# Redesigning a minibinder for nicotinic acid mononucleotide adenyltransferase

Our target is nicotinic acid mononucleotide adenyltransferase from Bacteroidota.

Target sequence: MKHLICLFLLTTLALNAQENEPRREFVQEGESVKFTEYHVNGNISQTGYFLDGKNHGDWVSYDLHGNKISEGSFEAGKKVNRWLFWNGDSLIEVDYKDNKILRAKKWIKPELLASSSD

Starting minibinder: SEEERIEVLEALAATAASPEEMQEIRQKAAEKGSEEDKVRYLFKAYSEAAGLEDIDWDDVEFSVEIMQ

Predicted starting complex, target first:
């Protein structure tokens, strides 16, 4: 168990994930770790990067049907720049600086579209 | 307006908080004795759920826009 022999035994066992557990993948990419998590149906639930154990870079999340529900970026574990959130027929746009909100805007679709050529 | 501020804060809190937490906030707000107390509670609770404590709201722009 402390030696290479345990590694060989584990290679024959490890491919079956626990039933009903969300699958998570961590892939080293240089100094960053790419993280991907999946819904139980196999669609991606979220993906992004860690640097030095903190959220970093671009992050995106999705519902069970593959529709994007959030996206934005982190620096050193803090939200930065423009974040977008989708909530039903609404889009929420938030501008951040180091987790601090500078402005927030909720965009809604018209209840009825009269006529639109575009 | 205060209605737009609460609307935006609720939507933002929902992105960070669990459905159970959001339901608890709504239940506690419904227990308030006046509309003023309800609005004050919602403002505080949604801001906390969204992770926006210690914000000077006079310096933050809030708006609700219609998509074209």
């Amino acid at each position: 168990m402390k030696h290479l022999i345990c590694l060989f035994l584990l290679t024959t066992l490890a491919l079956n994930a626990q039933e009903n557990e969300p699958r998570r993948e961590f892939v080293q990419e240089g100094e960053s770790v790419k993280f991907t998590e999946y819904h139980v149906n196999g669609n991606i639930s979220q993906t992004g990067y860690f640097l030095d154990g903190k959220n970093h870079g671009d992050w995106v999340s999705y519902d069970l049907h593959g529709n994007k529900i959030s996206e934005g970026s982190f620096e050193a574990g803090k939200k930065v720049n423009r974040w977008l959130f989708w909530n039903g027929d609404s889009l929420i746009e938030v501008d951040y600086k180091d987790n601090k909100i500078l402005r927030a805007k909720k965009w809604i679709k018209p209840e009825l579209l009269a006529s639109s050529s575009d | 307006s205060e209605e737009e501020r609460i609307e935006v804060l609720e939507a933002l809190a929902a992105t960070a908080a669990s459905p159970e937490e959001m339901q608890e906030i709504r239940q506690k707000a419904a227990e308030k004795g006046s509309e003023e107390d309800k609005v004050r509670y919602l403002f505080k609770a949604y801001s906390e759920a969204a992770g926006l404590e210690d914000i000077d709201w006079d310096d933050v722009e809030f708006s609700v826009e219609i998509m074209q």

All the structures and binding effects we discuss are computed, and none has been measured.

## V60→I and F62→Y

Our first variant, V60→I with F62→Y, is predicted to diminish binding. In the parent sequence, V60 rests against the target's I101 and F62 against its A104. Both swaps add bulk and may crowd these spots, but the variant has no reliable placement to inspect, so we keep the parent.

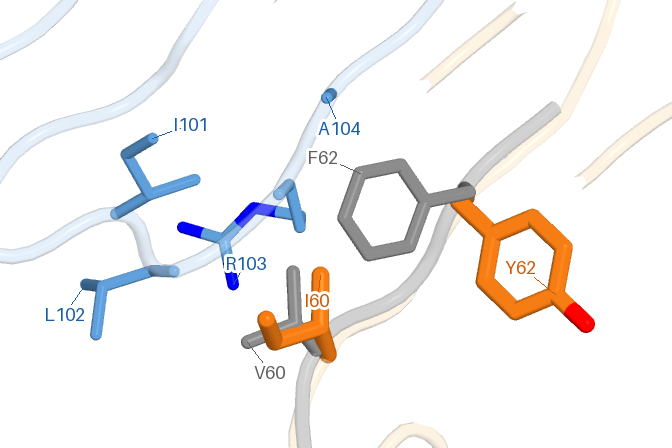
V60→I and F62→Y near target I101, L102, R103 and A104, with old side chains gray, new ones orange and target residues blue. The close-ups each come from a single predicted structure, whose polar contacts are dashed; the discussion ignores those that don't recur across predictions.

## A11→I and E65→K

Together, A11→I and E65→K leave predicted binding about level. The larger I11 keeps target I92 and also reaches N87. K65 loses touch with target K105, perhaps through charge repulsion, but retains W107 and the backbone hydrogen bonds to K106 and I108. The parent stays.

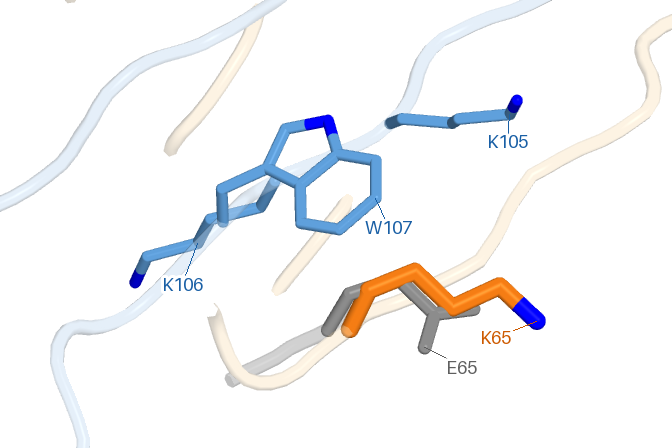
E65→K beside target K105, K106 and W107.

## L52→E

The single swap L52→E is predicted to boost binding. In this binder loop, leucine leans on target I101, whereas glutamate only grazes target Y96 and N99. Less packing hardly explains a gain, though a negative charge may suit this lysine-rich part of the target. This variant becomes the parent sequence.

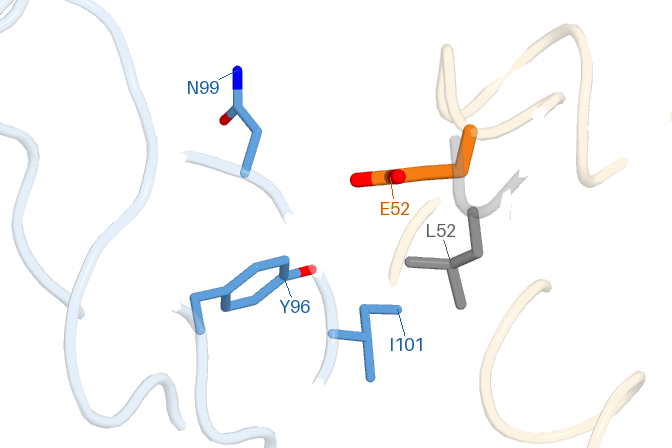
L52→E with target Y96, N99 and I101.

## S18→T

Next comes S18→T, which is computed to be essentially neutral. Neither side chain makes lasting contact with the target from this loop, so the added methyl group has little to act on. We leave it behind.

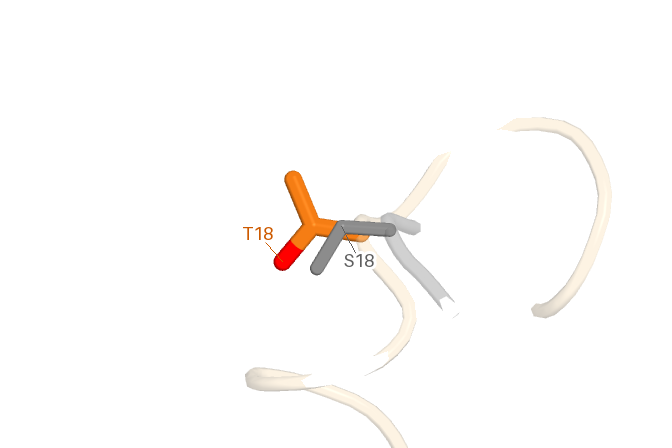
S18→T, with no target residue near enough to draw.

## E7→A, E10→D and L12→Q

Combining E7→A, E10→D and L12→Q is computed to be strongly unfavorable, with no dependable docked structure. In the parent's first helix, E7 forms a salt bridge with target K106, E10 brushes N87, and L12 lies against F85. Putting a polar amide beside that aromatic ring could be costly, but we cannot separate the swaps.

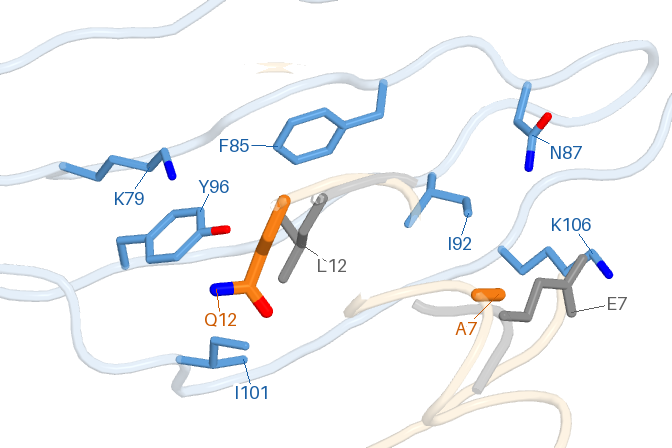
L12→Q and E7→A near target F85, N87, I92 and K106.

## I55→D, E61→D and S63→M

With I55→D, E61→D and S63→M, predicted binding hardly moves, although the binder shifts position. D55 gives up target I101, and D61 gives up R103 and the backbone bonds to L102 and A104. M63 now meets target R103, keeping its backbone bond to A104 but not K106. New contacts, including a hydrogen bond from binder Y46 to target Y96, may compensate. The parent stands.

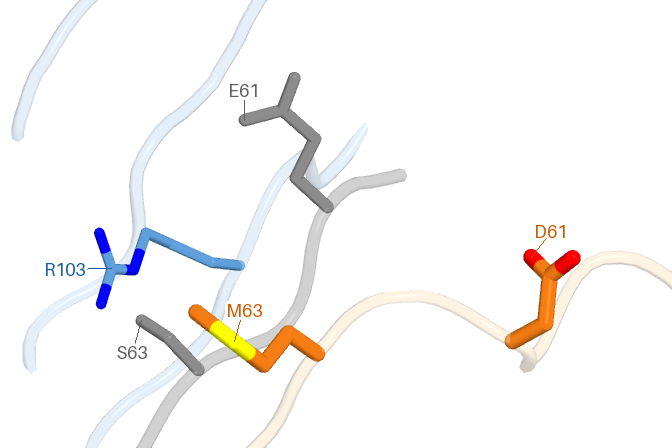
S63→M and E61→D beside target R103, with the old binder overlaid on the new pose.

## L12→A

On its own, L12→A is predicted to diminish binding. Leucine reaches target F85, while alanine merely skims F85 and Y96, and the neighboring binder A11 loses target I92. I infer that a sizable nonpolar side chain helps seat this helix, and we keep leucine.

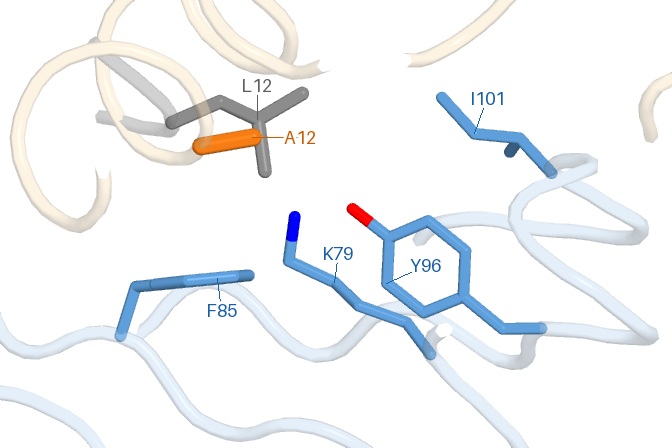
L12→A facing target K79, F85, Y96 and I101.

## E7→S and E61→D

The pair E7→S and E61→D makes little difference to predicted binding. Serine replaces the salt bridge to target K106 with a hydrogen bond. The shorter D61 holds its backbone bond to target A104 but loses L102 and R103. Both swaps appear tolerable, and we adopt neither here.

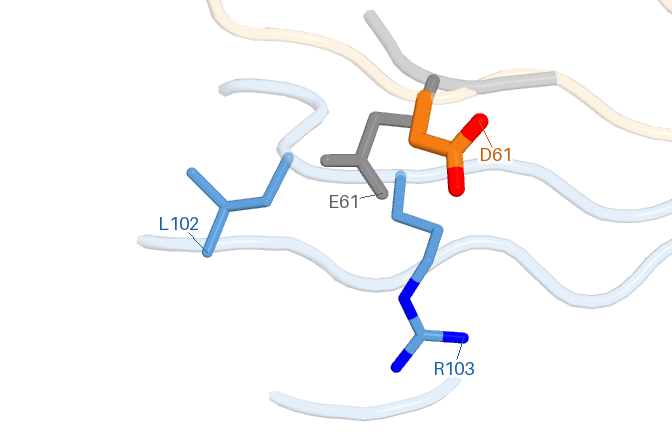
E61→D beside target L102 and R103.

## E61→M and S63→A

Making E61→M and S63→A together is predicted to diminish binding sharply, leaving no trustworthy complex. In the parent, these strand residues pair with the target backbone at L102, A104 and K106. Methionine and alanine can still form backbone bonds, so the problem may be losing the acid beside target R103, or alanine's weak preference for strands.

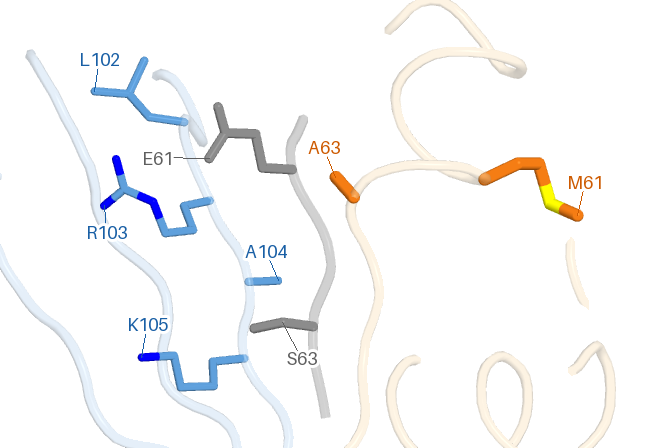
S63→A and E61→M near target L102, R103, A104 and K105, with the variant overlaid on the earlier pose.

## E7→L, E61→Y and V64→L

The variant E7→L, E61→Y and V64→L is computed to be very unfavorable, and its position on the target is uncertain. It removes the acids facing target K106 and R103 and enlarges the side chain against I108. Lost polar partners are a plausible cause, though no swap is isolated.

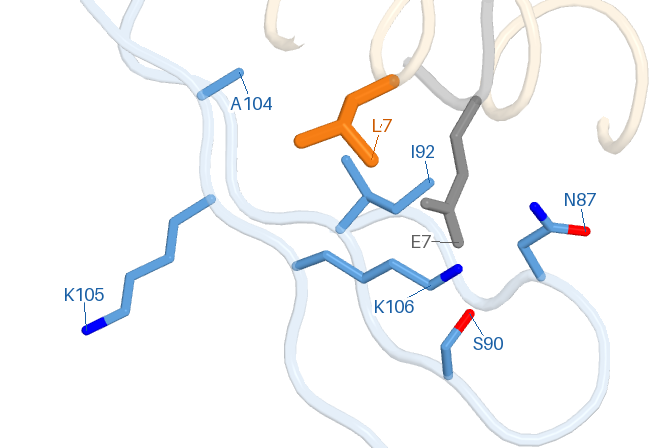
E7→L near target N87, I92 and K106.

## E7→S, E35→K and D37→A

Now we try E7→S, E35→K and D37→A, which are computed to be favorable. S7 again hydrogen-bonds to target K106, while binder positions 35 and 37, in the third helix, make no lasting target contact before or after. Binder Y46 gains target I101 and a hydrogen bond to Y96, although binder L12 leaves F85. The helix may be settling differently, but the credit belongs to the set, which enters the parent sequence.

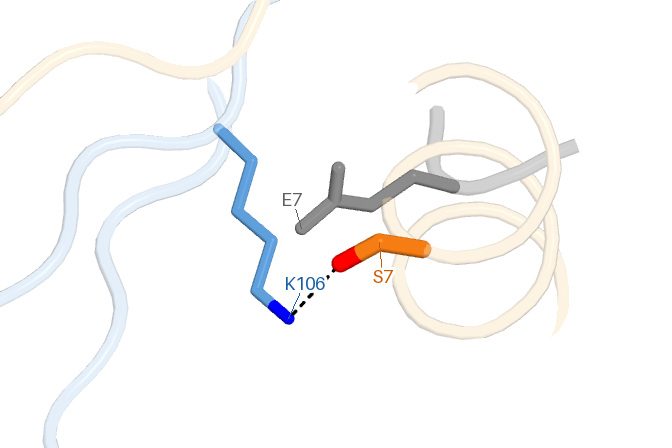
E7→S beside target K106, with the old binder overlaid on the new pose.

## R5→K and I55→T

Binding is predicted to get a boost from R5→K with I55→T. Binder position 5 stays off the interface. I55 has no persistent contact in this parent, whereas T55 nestles against target I101 and hydrogen-bonds to its backbone. Threonine's methyl and hydroxyl suit that double role, making it the likelier contributor, though it is not tested alone. We carry both forward.

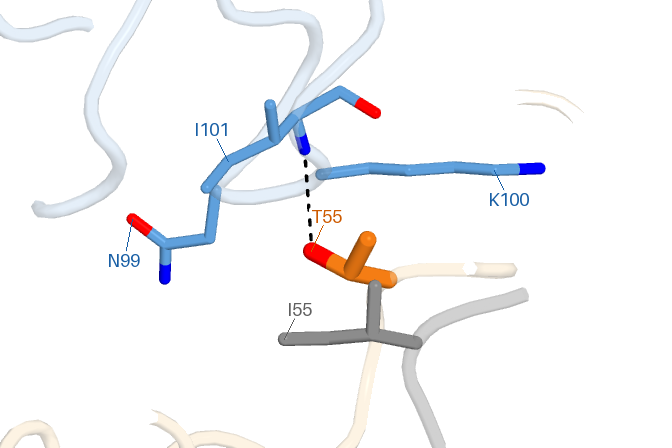
I55→T beside target N99, K100 and I101.

## S7→E and E52→L

Restoring two starting residues, S7→E and E52→L, is computed to be strongly unfavorable. E7 only brushes target K106, where serine makes a hydrogen bond. L52 moves from the edge of target N99 onto I101, while binder Y46 loses I101, suggesting that the two may compete. We retain the parent.

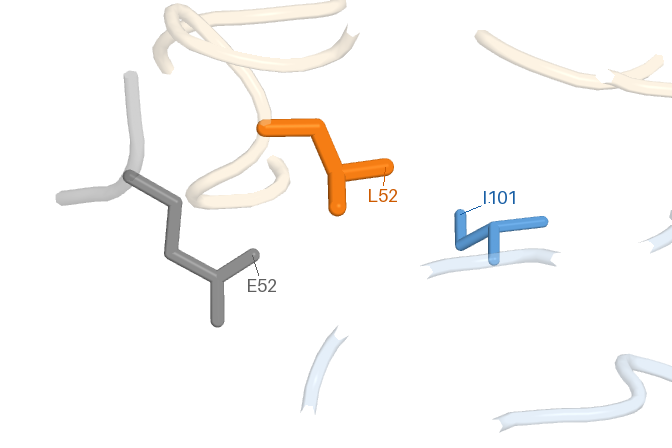
E52→L beside target I101, with the old binder overlaid on the new pose.

## Y46→R and F62→H

Swapping two aromatics, Y46→R and F62→H, is predicted to diminish binding greatly. R46 still reaches target I101, but H62 scarcely meets A104, which phenylalanine covers. Binder T55 also loses its hold on I101, and V8 its contact with A104. These more polar replacements may suit the nonpolar surface poorly.

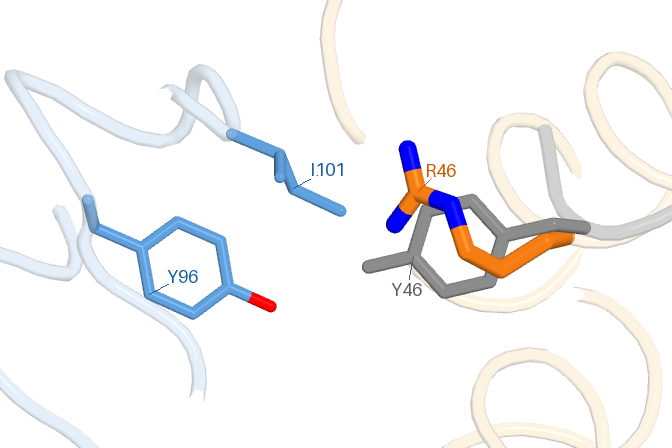
Y46→R near target Y96 and I101.

## E52→L, F62→L and M67→L

Three leucines, E52→L, F62→L and M67→L, are computed to be highly unfavorable. L52 presses against target Y96 and N99, and L62 keeps A104. L67 preserves methionine's contacts with target W107, I108 and K109 but misses L91. The binder loop gains backbone bonds to target N99 while T55 lets go of I101, apparently a poor trade.

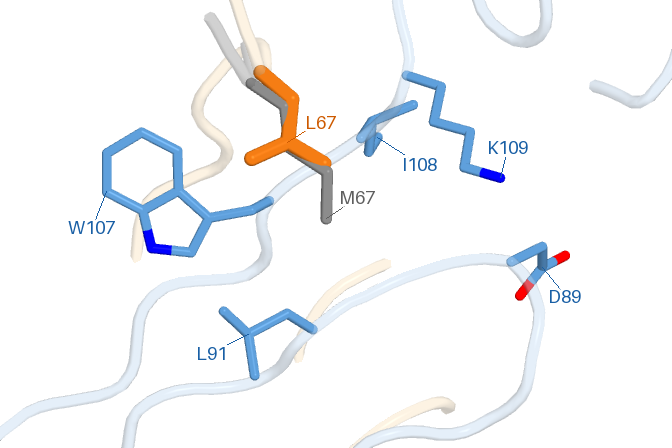
M67→L among target L91, W107, I108 and K109.

## E52→L

By itself, E52→L is predicted to diminish binding substantially. Where glutamate grazes target N99, leucine grazes I101. Binder Y46 loses I101 and T55 loses its hydrogen bond there, even as binder L12 gains nonpolar contacts. Here the swap is isolated, and I infer that glutamate supports a better arrangement of the loop.

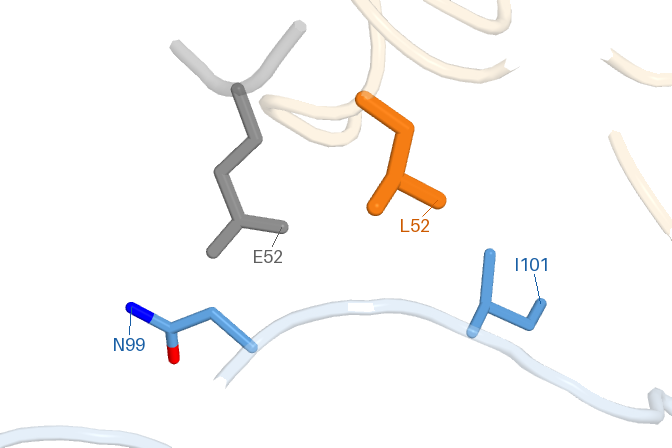
E52→L near target N99 and I101.

## E52→L and D54→G

Pairing E52→L with D54→G is also computed to be very unfavorable. L52 settles on target I101, which binder Y46 and T55 both release. Glycine drops aspartate's light contacts with target D98, N99 and K100. Any added flexibility fails to rescue the leucine, and the parent remains.

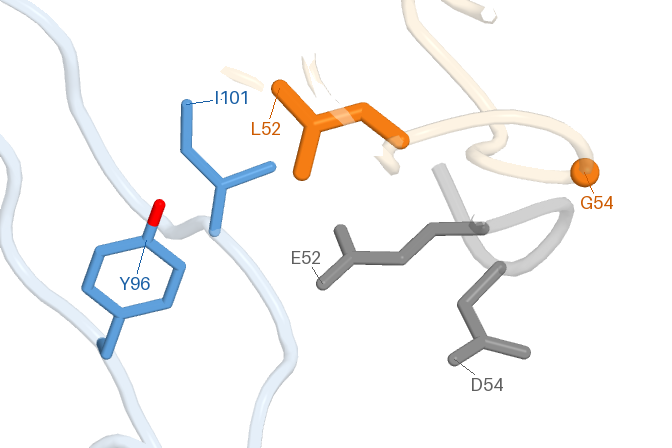
E52→L and D54→G near target Y96 and I101, with the old binder overlaid on the new pose.

## D56→Y, V60→W and E65→Q

A large drop in binding is predicted for D56→Y, V60→W and E65→Q, with no credible pose. In the parent, D56 has no steady partner, V60 fits against target I101 and R103, and E65 lies along K105 and W107. Since lysine is tolerated at binder position 65 in an earlier variant, I suspect the bulky tryptophan, without being able to prove it.

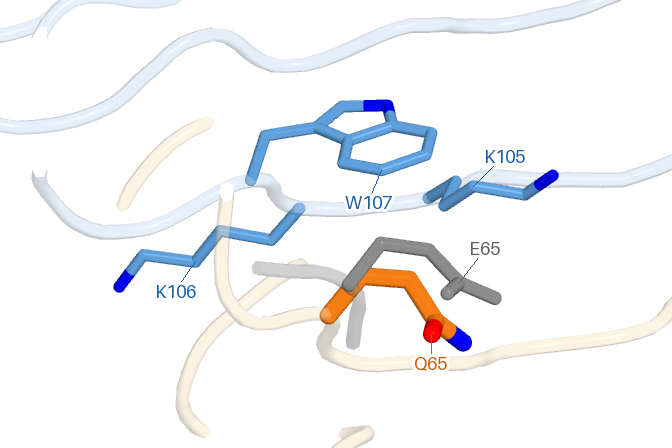
E65→Q beside target K105, K106 and W107.

## E2→D and F43→Q

The swaps E2→D and F43→Q are predicted to boost binding. Neither helical position steadily touches the target before or after, and binder E61 even loses its salt bridge to target R103. The contacts do not explain this gain. We keep both swaps.

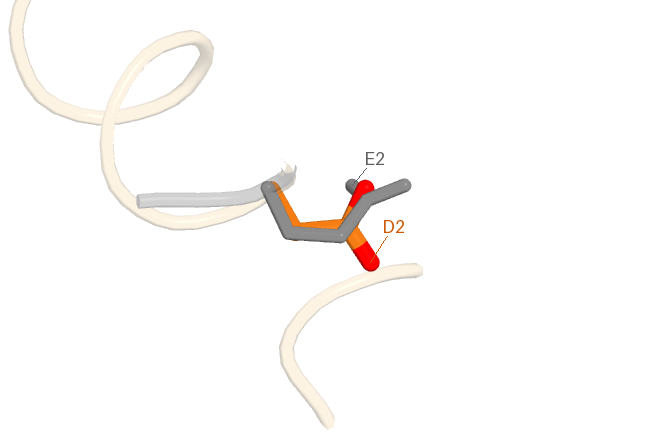
E2→D, with no target residue near enough to draw.

## The resulting design

That variant is our best overall, with a confidently modelled interface and far better predicted binding than the start. It carries E2→D, R5→K, E7→S, E35→K, D37→A, F43→Q, L52→E and I55→T.

Final sequence: SDEEKISVLEALAATAASPEEMQEIRQKAAEKGSKEAKVRYLQKAYSEAAGEEDTDWDDVEFSVEIMQ

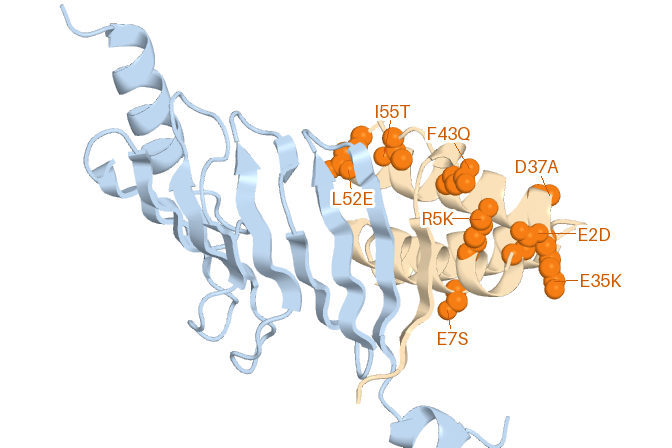
The final complex, with the target pale blue, the binder pale orange and changed side chains as orange spheres.

## What this target wants

The predictions favor a binder strand whose positions 61, 63, 65 and 67 pair with the target backbone between L102 and I108. Along it, they favor an acid at 61 beside target R103, and nonpolar V64, I66 and M67 against target I108, P110 and W107, respectively.

Around target I101, the favored design gathers binder L12, Y46, T55, W57 and V60, with hydroxyls at 46 and 55 bonding to target Y96 and the I101 backbone. Glutamate is preferred at binder position 52, where it ends up in a salt bridge with target K79. In the first helix, S7 offers a polar partner to target K106, while V8, A11 and T15 fit against target A104, I92 and F85.

The clearest things to avoid are leucine at binder position 52 and alanine at 12. Enlarging V60, replacing F62 and removing the acid at 61 also accompany predicted losses, but only alongside other swaps, so those warnings are less certain.